Researcher: The target is a DUF3168 domain-containing protein from Bacteroidota, possibly one domain of it: MKKTGSTFEKEVFQLIRDSPLKTAISGGIYRDGMRPFNSHQEDAIVSFLTGIDGQFQRGIVNINIFIPDIEFGGQNRVKNIARCNQIEELCQGVISSLKKDGYRFSLDSLIQTFKAEETDQHFVNVKLRFDYVTF

The starting design is an 87-residue minibinder: QEMTPDQREYYALLAAYQRDPTEENRRRLVAFARQQSEEDREAQKANIFAGSDRDGWGDFSREAGQQNYRLNQQYNQQQQQRHQQHQ

Structure prediction before any mutation:
């Protein structure tokens, strides 16, 4: 049975929520638009970005894991490099272990960290490709 | 295990600061972290325009990169605006 983008987002969200990422981060795992305002926690945001219909439905679901910047000596909030590296490695393992009947998962790009501009955060970016068998 | 040269340098600077928290050691650590953030900004720009047509995903990957960038900008701006309004 064919699915919609909202269903793909929900199902990937459920997989990520049930993964080791849930217990590894200080905050929560949320669907697009549901991250609490003013959060200073490590939160993961799962968003369906785009997809194509066909014999297989294929698309990209994005997972961004926000990591607050840190201070040294009570000054200068900067990238928490060690934490970002930890989360990148964790996400590599989480993605390679994802399984769900009818799905094939792969990475669209390397897992890497970007700067959340004009905030004191960085985020680990996971672009997850899916191919779904519709019959 | 398979640390990159940058990772090894960061952890060396971090360890030096943790053993001896002088202003010089702090500034070296902070300067390195700021440089890494600049590389992250450049990587993000490159990621927006990245794509390959080899397996039929090229235009799709580029569209997703653009949407991801716009989505992250919206989240960052909303969080910043609300934080300022509540302070």
């Amino acid at each position: 049975m064919k699915k919609t983008g909202s269903t793909f987002e929900k199902e990937v969200f459920q997989l990520i929520r049930d993964s080791p990422l849930k217990t590894a981060i200080s905050g929560g795992i949320y669907r697009d638009g549901m991250r609490p305002f003013n959060s200073h926690q490590e939160d993961a945001i799962v968003s369906f970005l785009t997809g194509i219909d066909g014999q297989f439905q294929r698309g990209i679901v994005n997972i961004n894991i926000f990591i607050p910047d840190i201070e040294f000596g009570g000054q200068n909030r900067v990238k928490n490099i060690a934490r970002c590296n930890q989360i990148e490695e964790l996400c590599q393992g989480v993605i390679s272990s994802l399984k769900k009947d009818g799905y094939r998962f792969s990475l669209d790009s390397l897992i890497q960290t970007f700067k959340a501009e004009e905030t004191d955060q960085h985020f680990v970016n996971v672009k997850l490709r899916f191919d779904y068998v519709t019959f | 295990q398979e640390m990159t040269p940058d990772q090894r340098e960061y952890y060396a600077l971090l360890a030096a600061y943790q053993r001896d928290p002088t202003e010089e050691n702090r500034r070296r650590l902070v300067a390195f972290a700021r440089q890494q953030s600049e590389e992250d900004r450049e990587a993000q720009k490159a990621n927006i325009f990245a794509g390959s047509d080899r397996d039929g995903w090229g235009d799709f990957s580029r569209e997703a990169g653009q949407q991801n960038y716009r989505l992250n900008q919206q989240y960052n701006q909303q969080q910043q605006q609300r934080h300022q309004q509540h302070q």

How does it sit?

Modeller: The binder's first two helices cover target Phe72, Ile81 and Ala82, and the second continues past Phe114. The third lies across the target's strands, from Ile60 toward Phe123, and ends near Phe37. Every structure and binding outcome here is computed rather than measured.

Researcher: Take Tyr17→Trp + Asp40→Pro + Phe60→Leu + Glu63→Asp. In order, the original binder residues touch target Phe72 and Gly73, form a salt bridge with Lys79, cover Thr50–Ile52 and Arg58–Ile60, and graze Thr50. Does binding increase, decrease or hold?

Modeller: Predicted binding decreases. The pose shifts, Trp17 moves to target Phe135, and the salt bridge disappears. Proline may disturb helix 2, but no substitution is isolated.

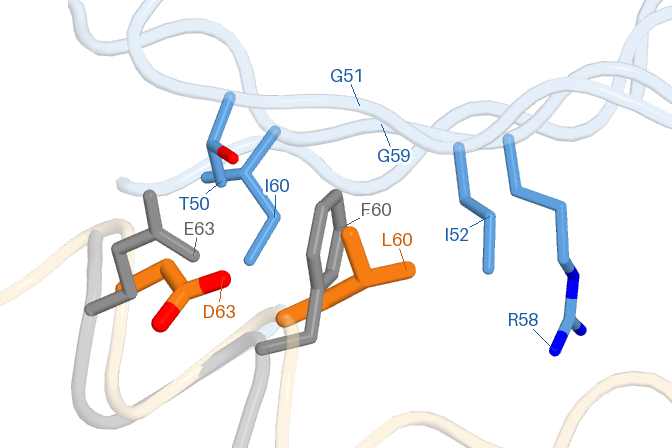
Phe60→Leu + Glu63→Asp near target Thr50–Ile52 and Arg58–Ile60, with old side chains gray, new ones orange and target residues blue. Each close-up shows one of several predicted models, with close polar atoms joined by dashes; the text goes by what most predictions agree on, which may be fewer bonds.

Researcher: What is expected from Val30→Leu? This helix 2 valine rests against target Asn76.

Modeller: Binding is likely much impaired. Leucine also reaches target Phe72, but binder Tyr17 and Arg26 lose hydrogen bonds to Gly73 and Asn76. The extra bulk may displace them.

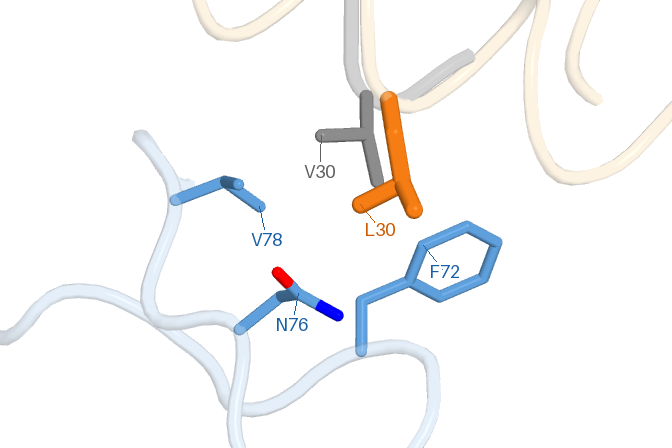
Val30→Leu beside target Phe72, Asn76 and Val78.

Researcher: Would Arg82→Tyr leave binding unaffected? The arginine, late in helix 3, touches target Phe37.

Modeller: Yes, essentially, in the prediction. Tyrosine keeps Phe37 and adds Asn38, so the charge seems dispensable. The starting design remains the baseline.

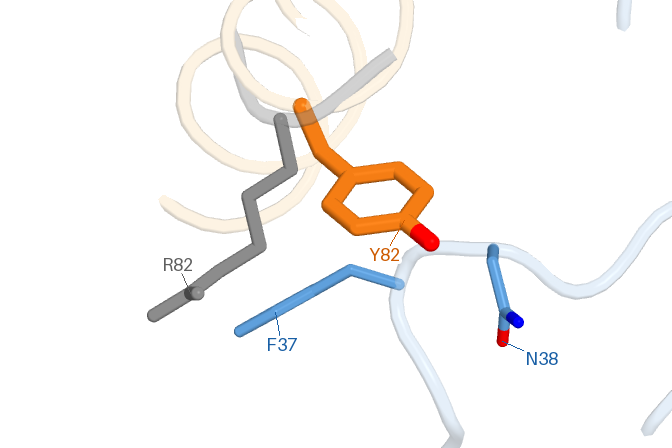
Arg82→Tyr beside target Phe37 and Asn38.

Researcher: How would you classify Arg26→Val? This helix 2 arginine lies against target Phe72 and hydrogen-bonds to Gln75 and Asn76.

Modeller: As a large predicted decrease. Valine makes no lasting contact, and binder Tyr17 loses its bond to Gly73. The site probably needs arginine's reach and hydrogen-bond donors.

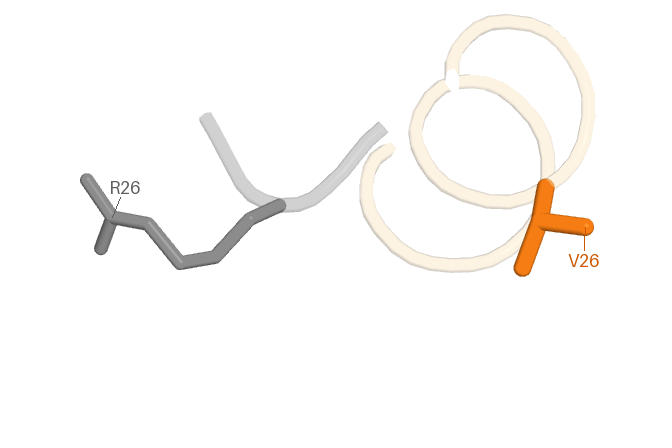
Arg26→Val, with the old binder overlaid on the new pose.

Researcher: How does Gln44→Val compare with the baseline? The glutamine sits against target Phe114.

Modeller: It likely binds far worse, with no reliable placement to inspect. Valine's branching near the backbone may suit helix 2 poorly.

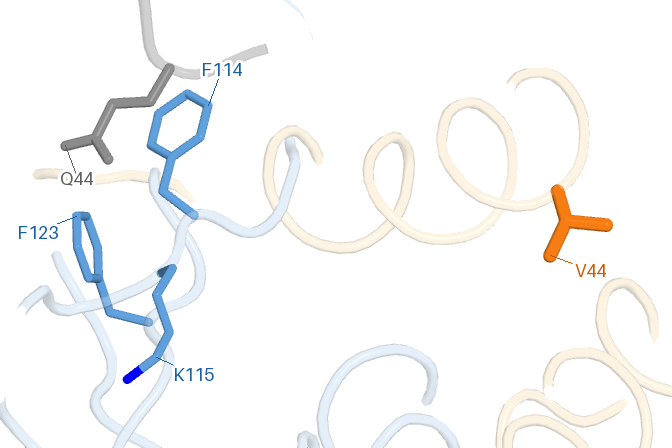
Gln44→Val overlaid on the earlier pose, near target Phe114, Lys115 and Phe123.

Researcher: Is binding unaffected by Gln44→Met + Trp57→Leu + Phe60→Ile + Asn76→Arg? Binder Gln44 touches target Phe114, both aromatics cover Arg58–Ile60, and binder Asn76 meets Thr119.

Modeller: No, predicted binding drops sharply, and the pose is uncertain. Removing both rings may matter, though methionine also fails to rule out a need for glutamine at 44.

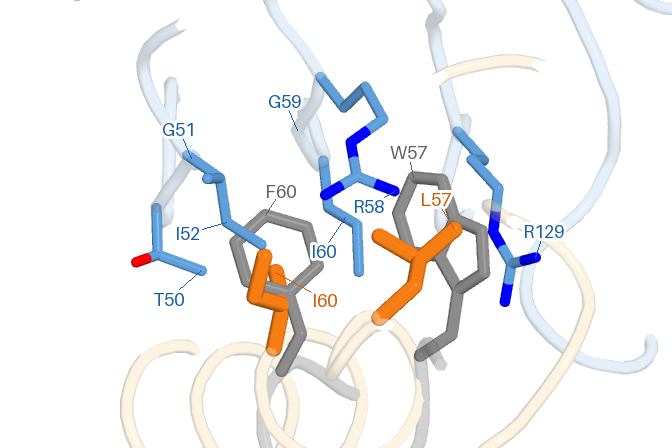
Phe60→Ile + Trp57→Leu near target Thr50–Ile52, Arg58–Ile60 and Arg129.

Researcher: Which way does Gln79→Ser move binding? The glutamine hydrogen-bonds to the backbone of target Asn38.

Modeller: Predicted binding is about unchanged. Serine only brushes the loop, but binder Tyr75 gains a bond to Pro36's backbone and contact with Phe37, perhaps compensating.

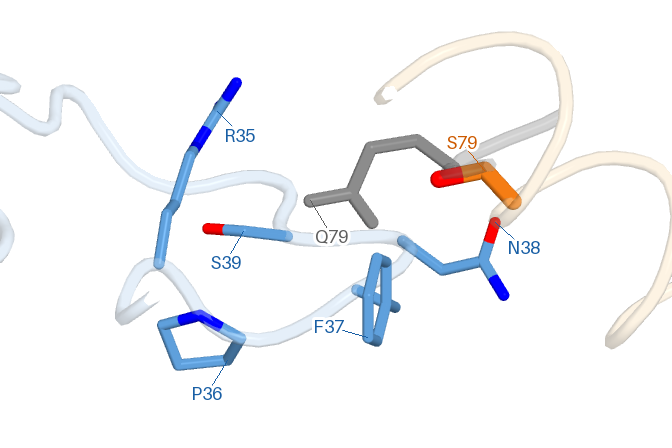
Gln79→Ser beside target Arg35–Ser39.

Researcher: What is the outlook for Glu63→Pro? This helix 3 glutamate just grazes target Thr50.

Modeller: Likely much weaker binding, without a dependable pose. Proline lacks the backbone hydrogen a helix needs, so it probably distorts this one.

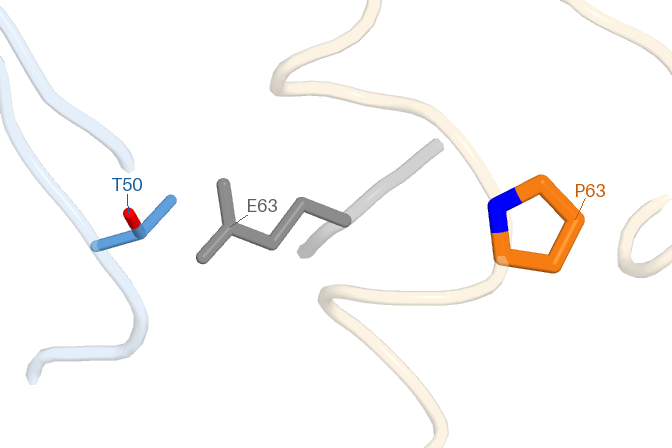
Glu63→Pro overlaid on the earlier pose, beside target Thr50.

Researcher: Would Arg34→Met + Arg41→His + Asn68→Asp + Arg82→Ala leave binding alone? In order, the originals skim target Asn76 and Val78, pair with Glu117, hydrogen-bond to Asn62 and Asn64, and touch Phe37.

Modeller: No, a steep drop is predicted, with no trustworthy pose. Losing the salt bridge or Asn68's donor group could contribute, but the effects are inseparable.

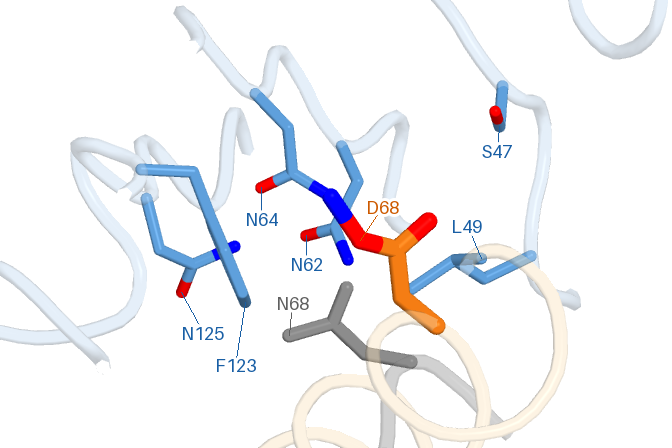
Asn68→Asp near target Asn62, Asn64 and Phe123.

Researcher: How do you classify Phe60→Leu alone? The ring spans target Thr50–Ile52 and Arg58–Ile60.

Modeller: Predicted binding increases, making this the baseline. Leucine keeps Thr50–Ile52 and Arg58 but releases Gly59 and Ile60. The contacts don't explain the gain, though it suggests the first variant suffers from its other substitutions.

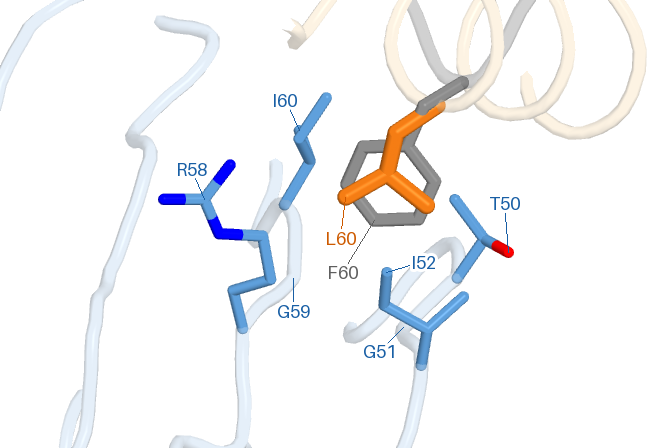
Phe60→Leu against target Thr50–Ile52 and Arg58–Ile60.

Researcher: What do you expect of Tyr11→Glu? This helix 1 tyrosine touches target Ala82.

Modeller: Binding is likely comparable. Glutamate hardly reaches Ala82, suggesting that this contact contributes little.

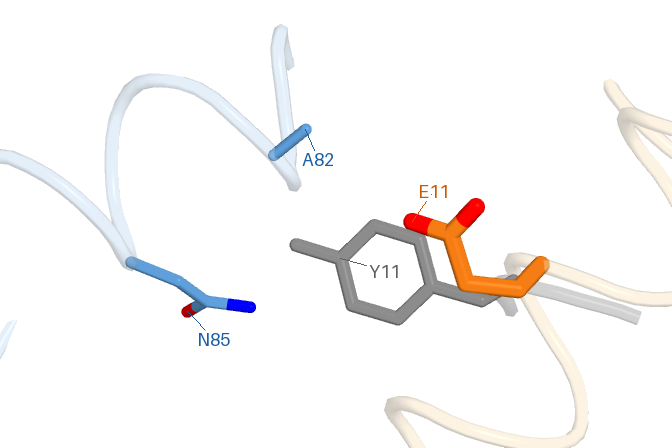
Tyr11→Glu near target Ala82 and Asn85.

Researcher: Does binding hold steady with Leu29→Tyr + Ala43→Leu + Trp57→Gln + Gln80→Gly? The originals meet target Phe72, Phe114, Arg58–Ile60 plus Arg129, and Glu118, respectively.

Modeller: No, it is predicted to fall heavily. Tyr29 and Leu43 keep their partners, but Gln57 retains only Arg129 and Gly80 loses Glu118. Uncovering the strand is one plausible cause.

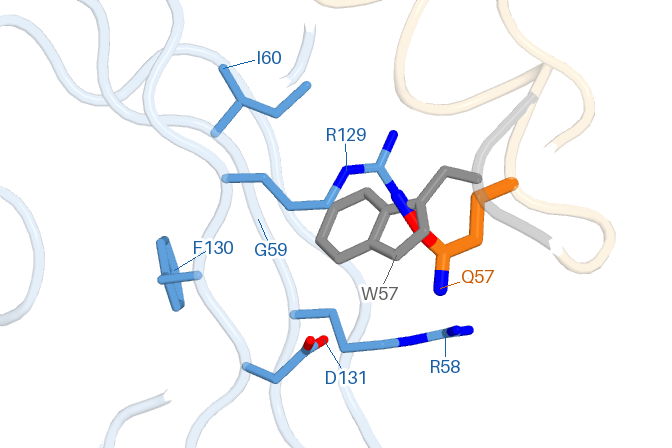
Trp57→Gln near target Arg58–Ile60 and Arg129.

Researcher: Does Asn47→Ala raise, lower or preserve binding? This helix 2 asparagine contacts target Phe114 and, in the starting design, hydrogen-bonds to Lys127.

Modeller: It lowers predicted binding greatly. Alanine scarcely reaches Phe114, and binder Arg26 and Val30 lose target Asn76. Asparagine may help position the whole helix.

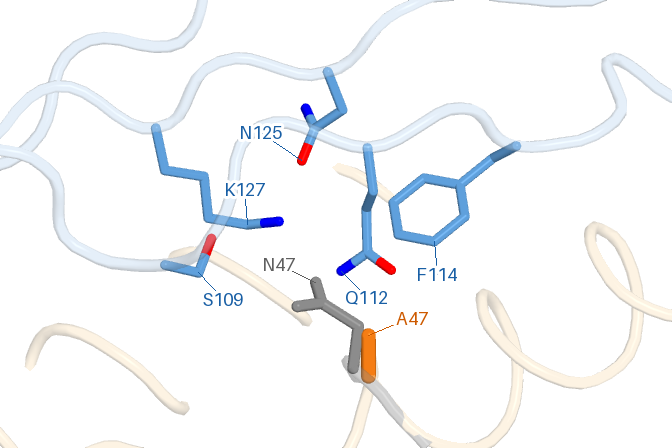
Asn47→Ala near target Phe114 and Lys127.

Researcher: How should Gly65→Asn fare? This helix 3 glycine lightly touches target Lys127.

Modeller: Binding likely improves, and the substitution joins the baseline. Asparagine also just brushes Lys127, so contacts offer no explanation. Replacing flexible glycine may steady the helix.

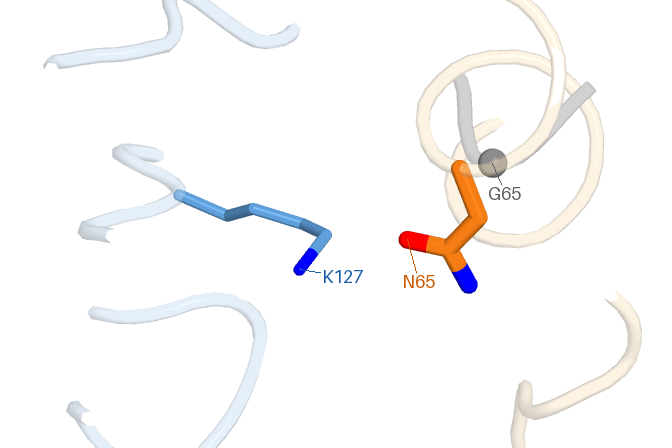
Gly65→Asn beside target Lys127.

Researcher: Is binding unaffected by Ser52→Asn + Trp57→Phe + Asn72→Val + Gln79→Arg? The loop serine has no stable partner, the tryptophan covers target Arg58–Ile60 and Arg129, the asparagine touches Phe123, and the glutamine Phe37.

Modeller: No, predicted binding rises, and all four carry forward. Asn52 hydrogen-bonds to target Arg129 and Asp108's backbone. Phe57 keeps the tryptophan's partners and adds Asp131, while Val72 keeps Phe123. Arg79 bonds to the backbones of Phe37 and Ser39, despite the target's like-charged Arg35 nearby. These bonds may anchor both ends of helix 3, but no substitution earns individual credit.

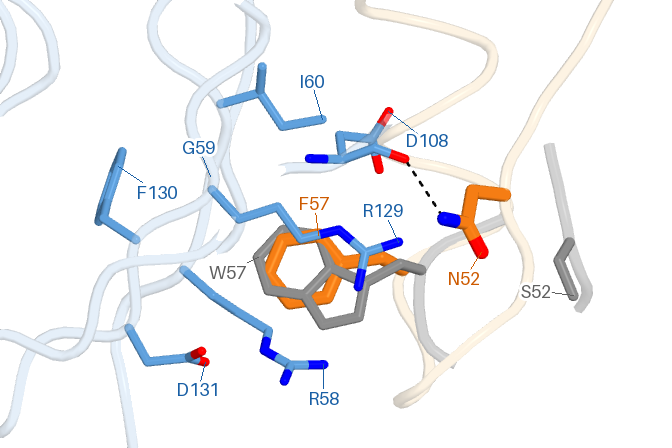
Trp57→Phe + Ser52→Asn near target Arg58–Ile60, Asp108, Arg129 and Asp131.

Researcher: How would you classify Gln78→Arg? The glutamine leans on target Phe37.

Modeller: As essentially unchanged in predicted binding. Arginine keeps that contact, probably because either long side chain can lie along the ring.

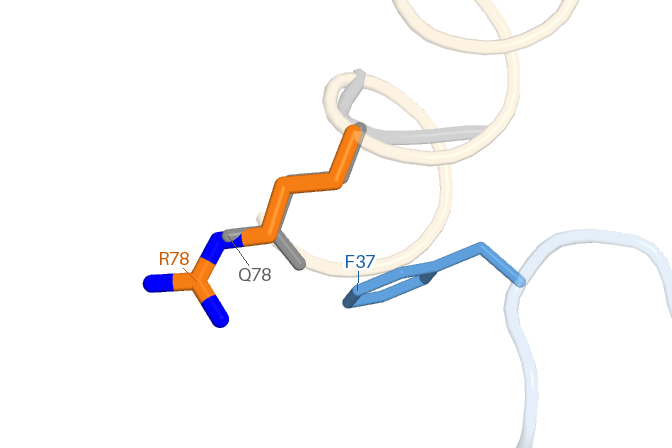
Gln78→Arg beside target Phe37.

Researcher: What is expected of Arg34→Lys? The arginine skims target Asn76 and Val78.

Modeller: Likely comparable binding, so the baseline stays. Lysine rests on Val78 and preserves the charge, which may explain the tolerance.

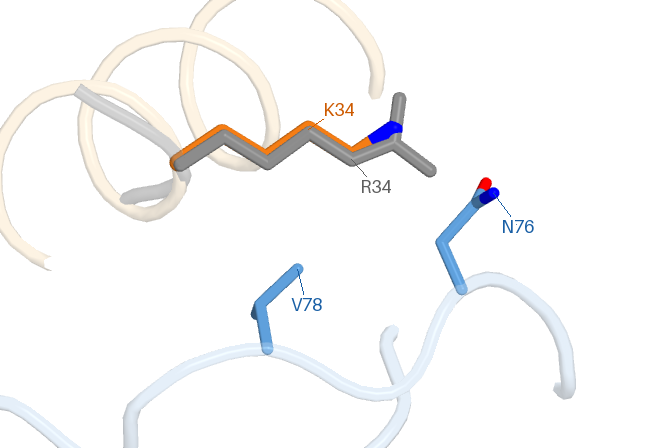
Arg34→Lys near target Asn76 and Val78.

Researcher: Would Tyr17→Val + Phe57→His + Glu63→Ser + Gln67→Glu leave binding unaffected? The originals contact target Phe72 and Gly73, Arg58–Ile60 plus Arg129 and Asp131, Thr50, and Leu49, respectively.

Modeller: No, predicted binding drops greatly. Val17 keeps Phe72 but loses the Gly73 hydrogen bond, and His57 holds only Arg58. Ser63 loosens from Thr50, while Glu67 stays on Leu49. Weakening two separate patches may be responsible.

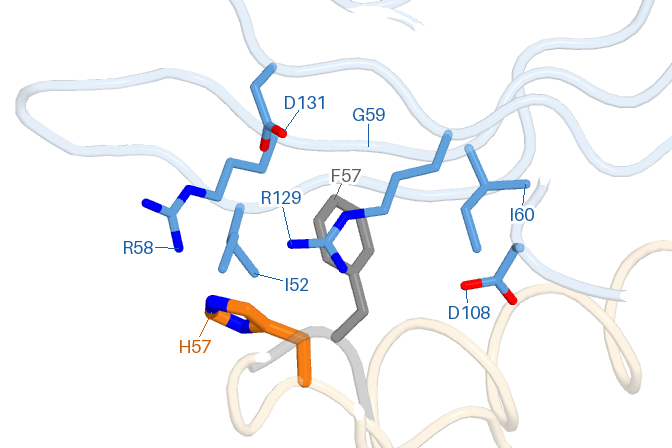
Phe57→His near target Arg58–Ile60, Arg129 and Asp131.

Researcher: Which design is best overall?

Modeller: The one carrying Ser52→Asn + Trp57→Phe + Phe60→Leu + Gly65→Asn + Asn72→Val + Gln79→Arg, with a confidently modelled interface and predicted binding far above the start: QEMTPDQREYYALLAAYQRDPTEENRRRLVAFARQQSEEDREAQKANIFAGNDRDGFGDLSREANQQNYRLVQQYNQQRQQRHQQHQ

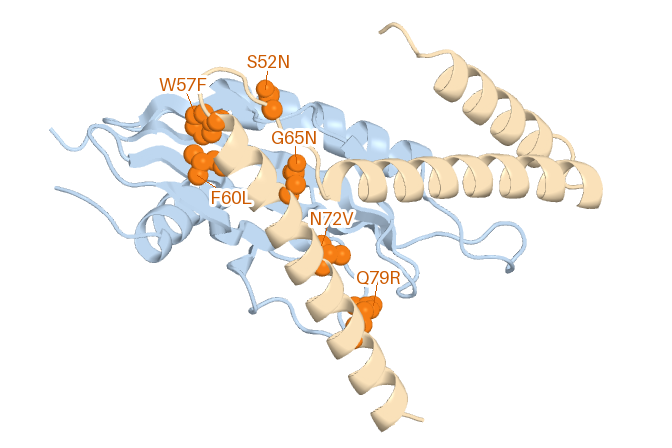
The final complex, with the target pale blue, the binder pale orange and substituted side chains as orange spheres.

Researcher: What does this target want from a binder?

Modeller: Around target Phe72–Asn76, the predictions favor long, hydrogen-bonding Arg26 and compact Val30, with Tyr17 reaching Gly73. Against target Phe114, they favor the amides of Gln44 and Asn47. Nearby, binder Asp40 and Arg41 supply salt bridges, though neither is tested alone.

Over the target's strands, they favor leucine at binder position 60, asparagine over glycine at 65 and, judging only from combined substitutions, a hydrophobic aromatic at 57. Binder Asn52, Val72 and Arg79 are supported only as a group with Phe57. Positions 11, 34, 78 and 82 tolerate the replacements tried.

The predictions argue against proline within the interface helices, extra bulk at 30, valine at 26 or 44, alanine at 47 and, more tentatively, polar residues at 57.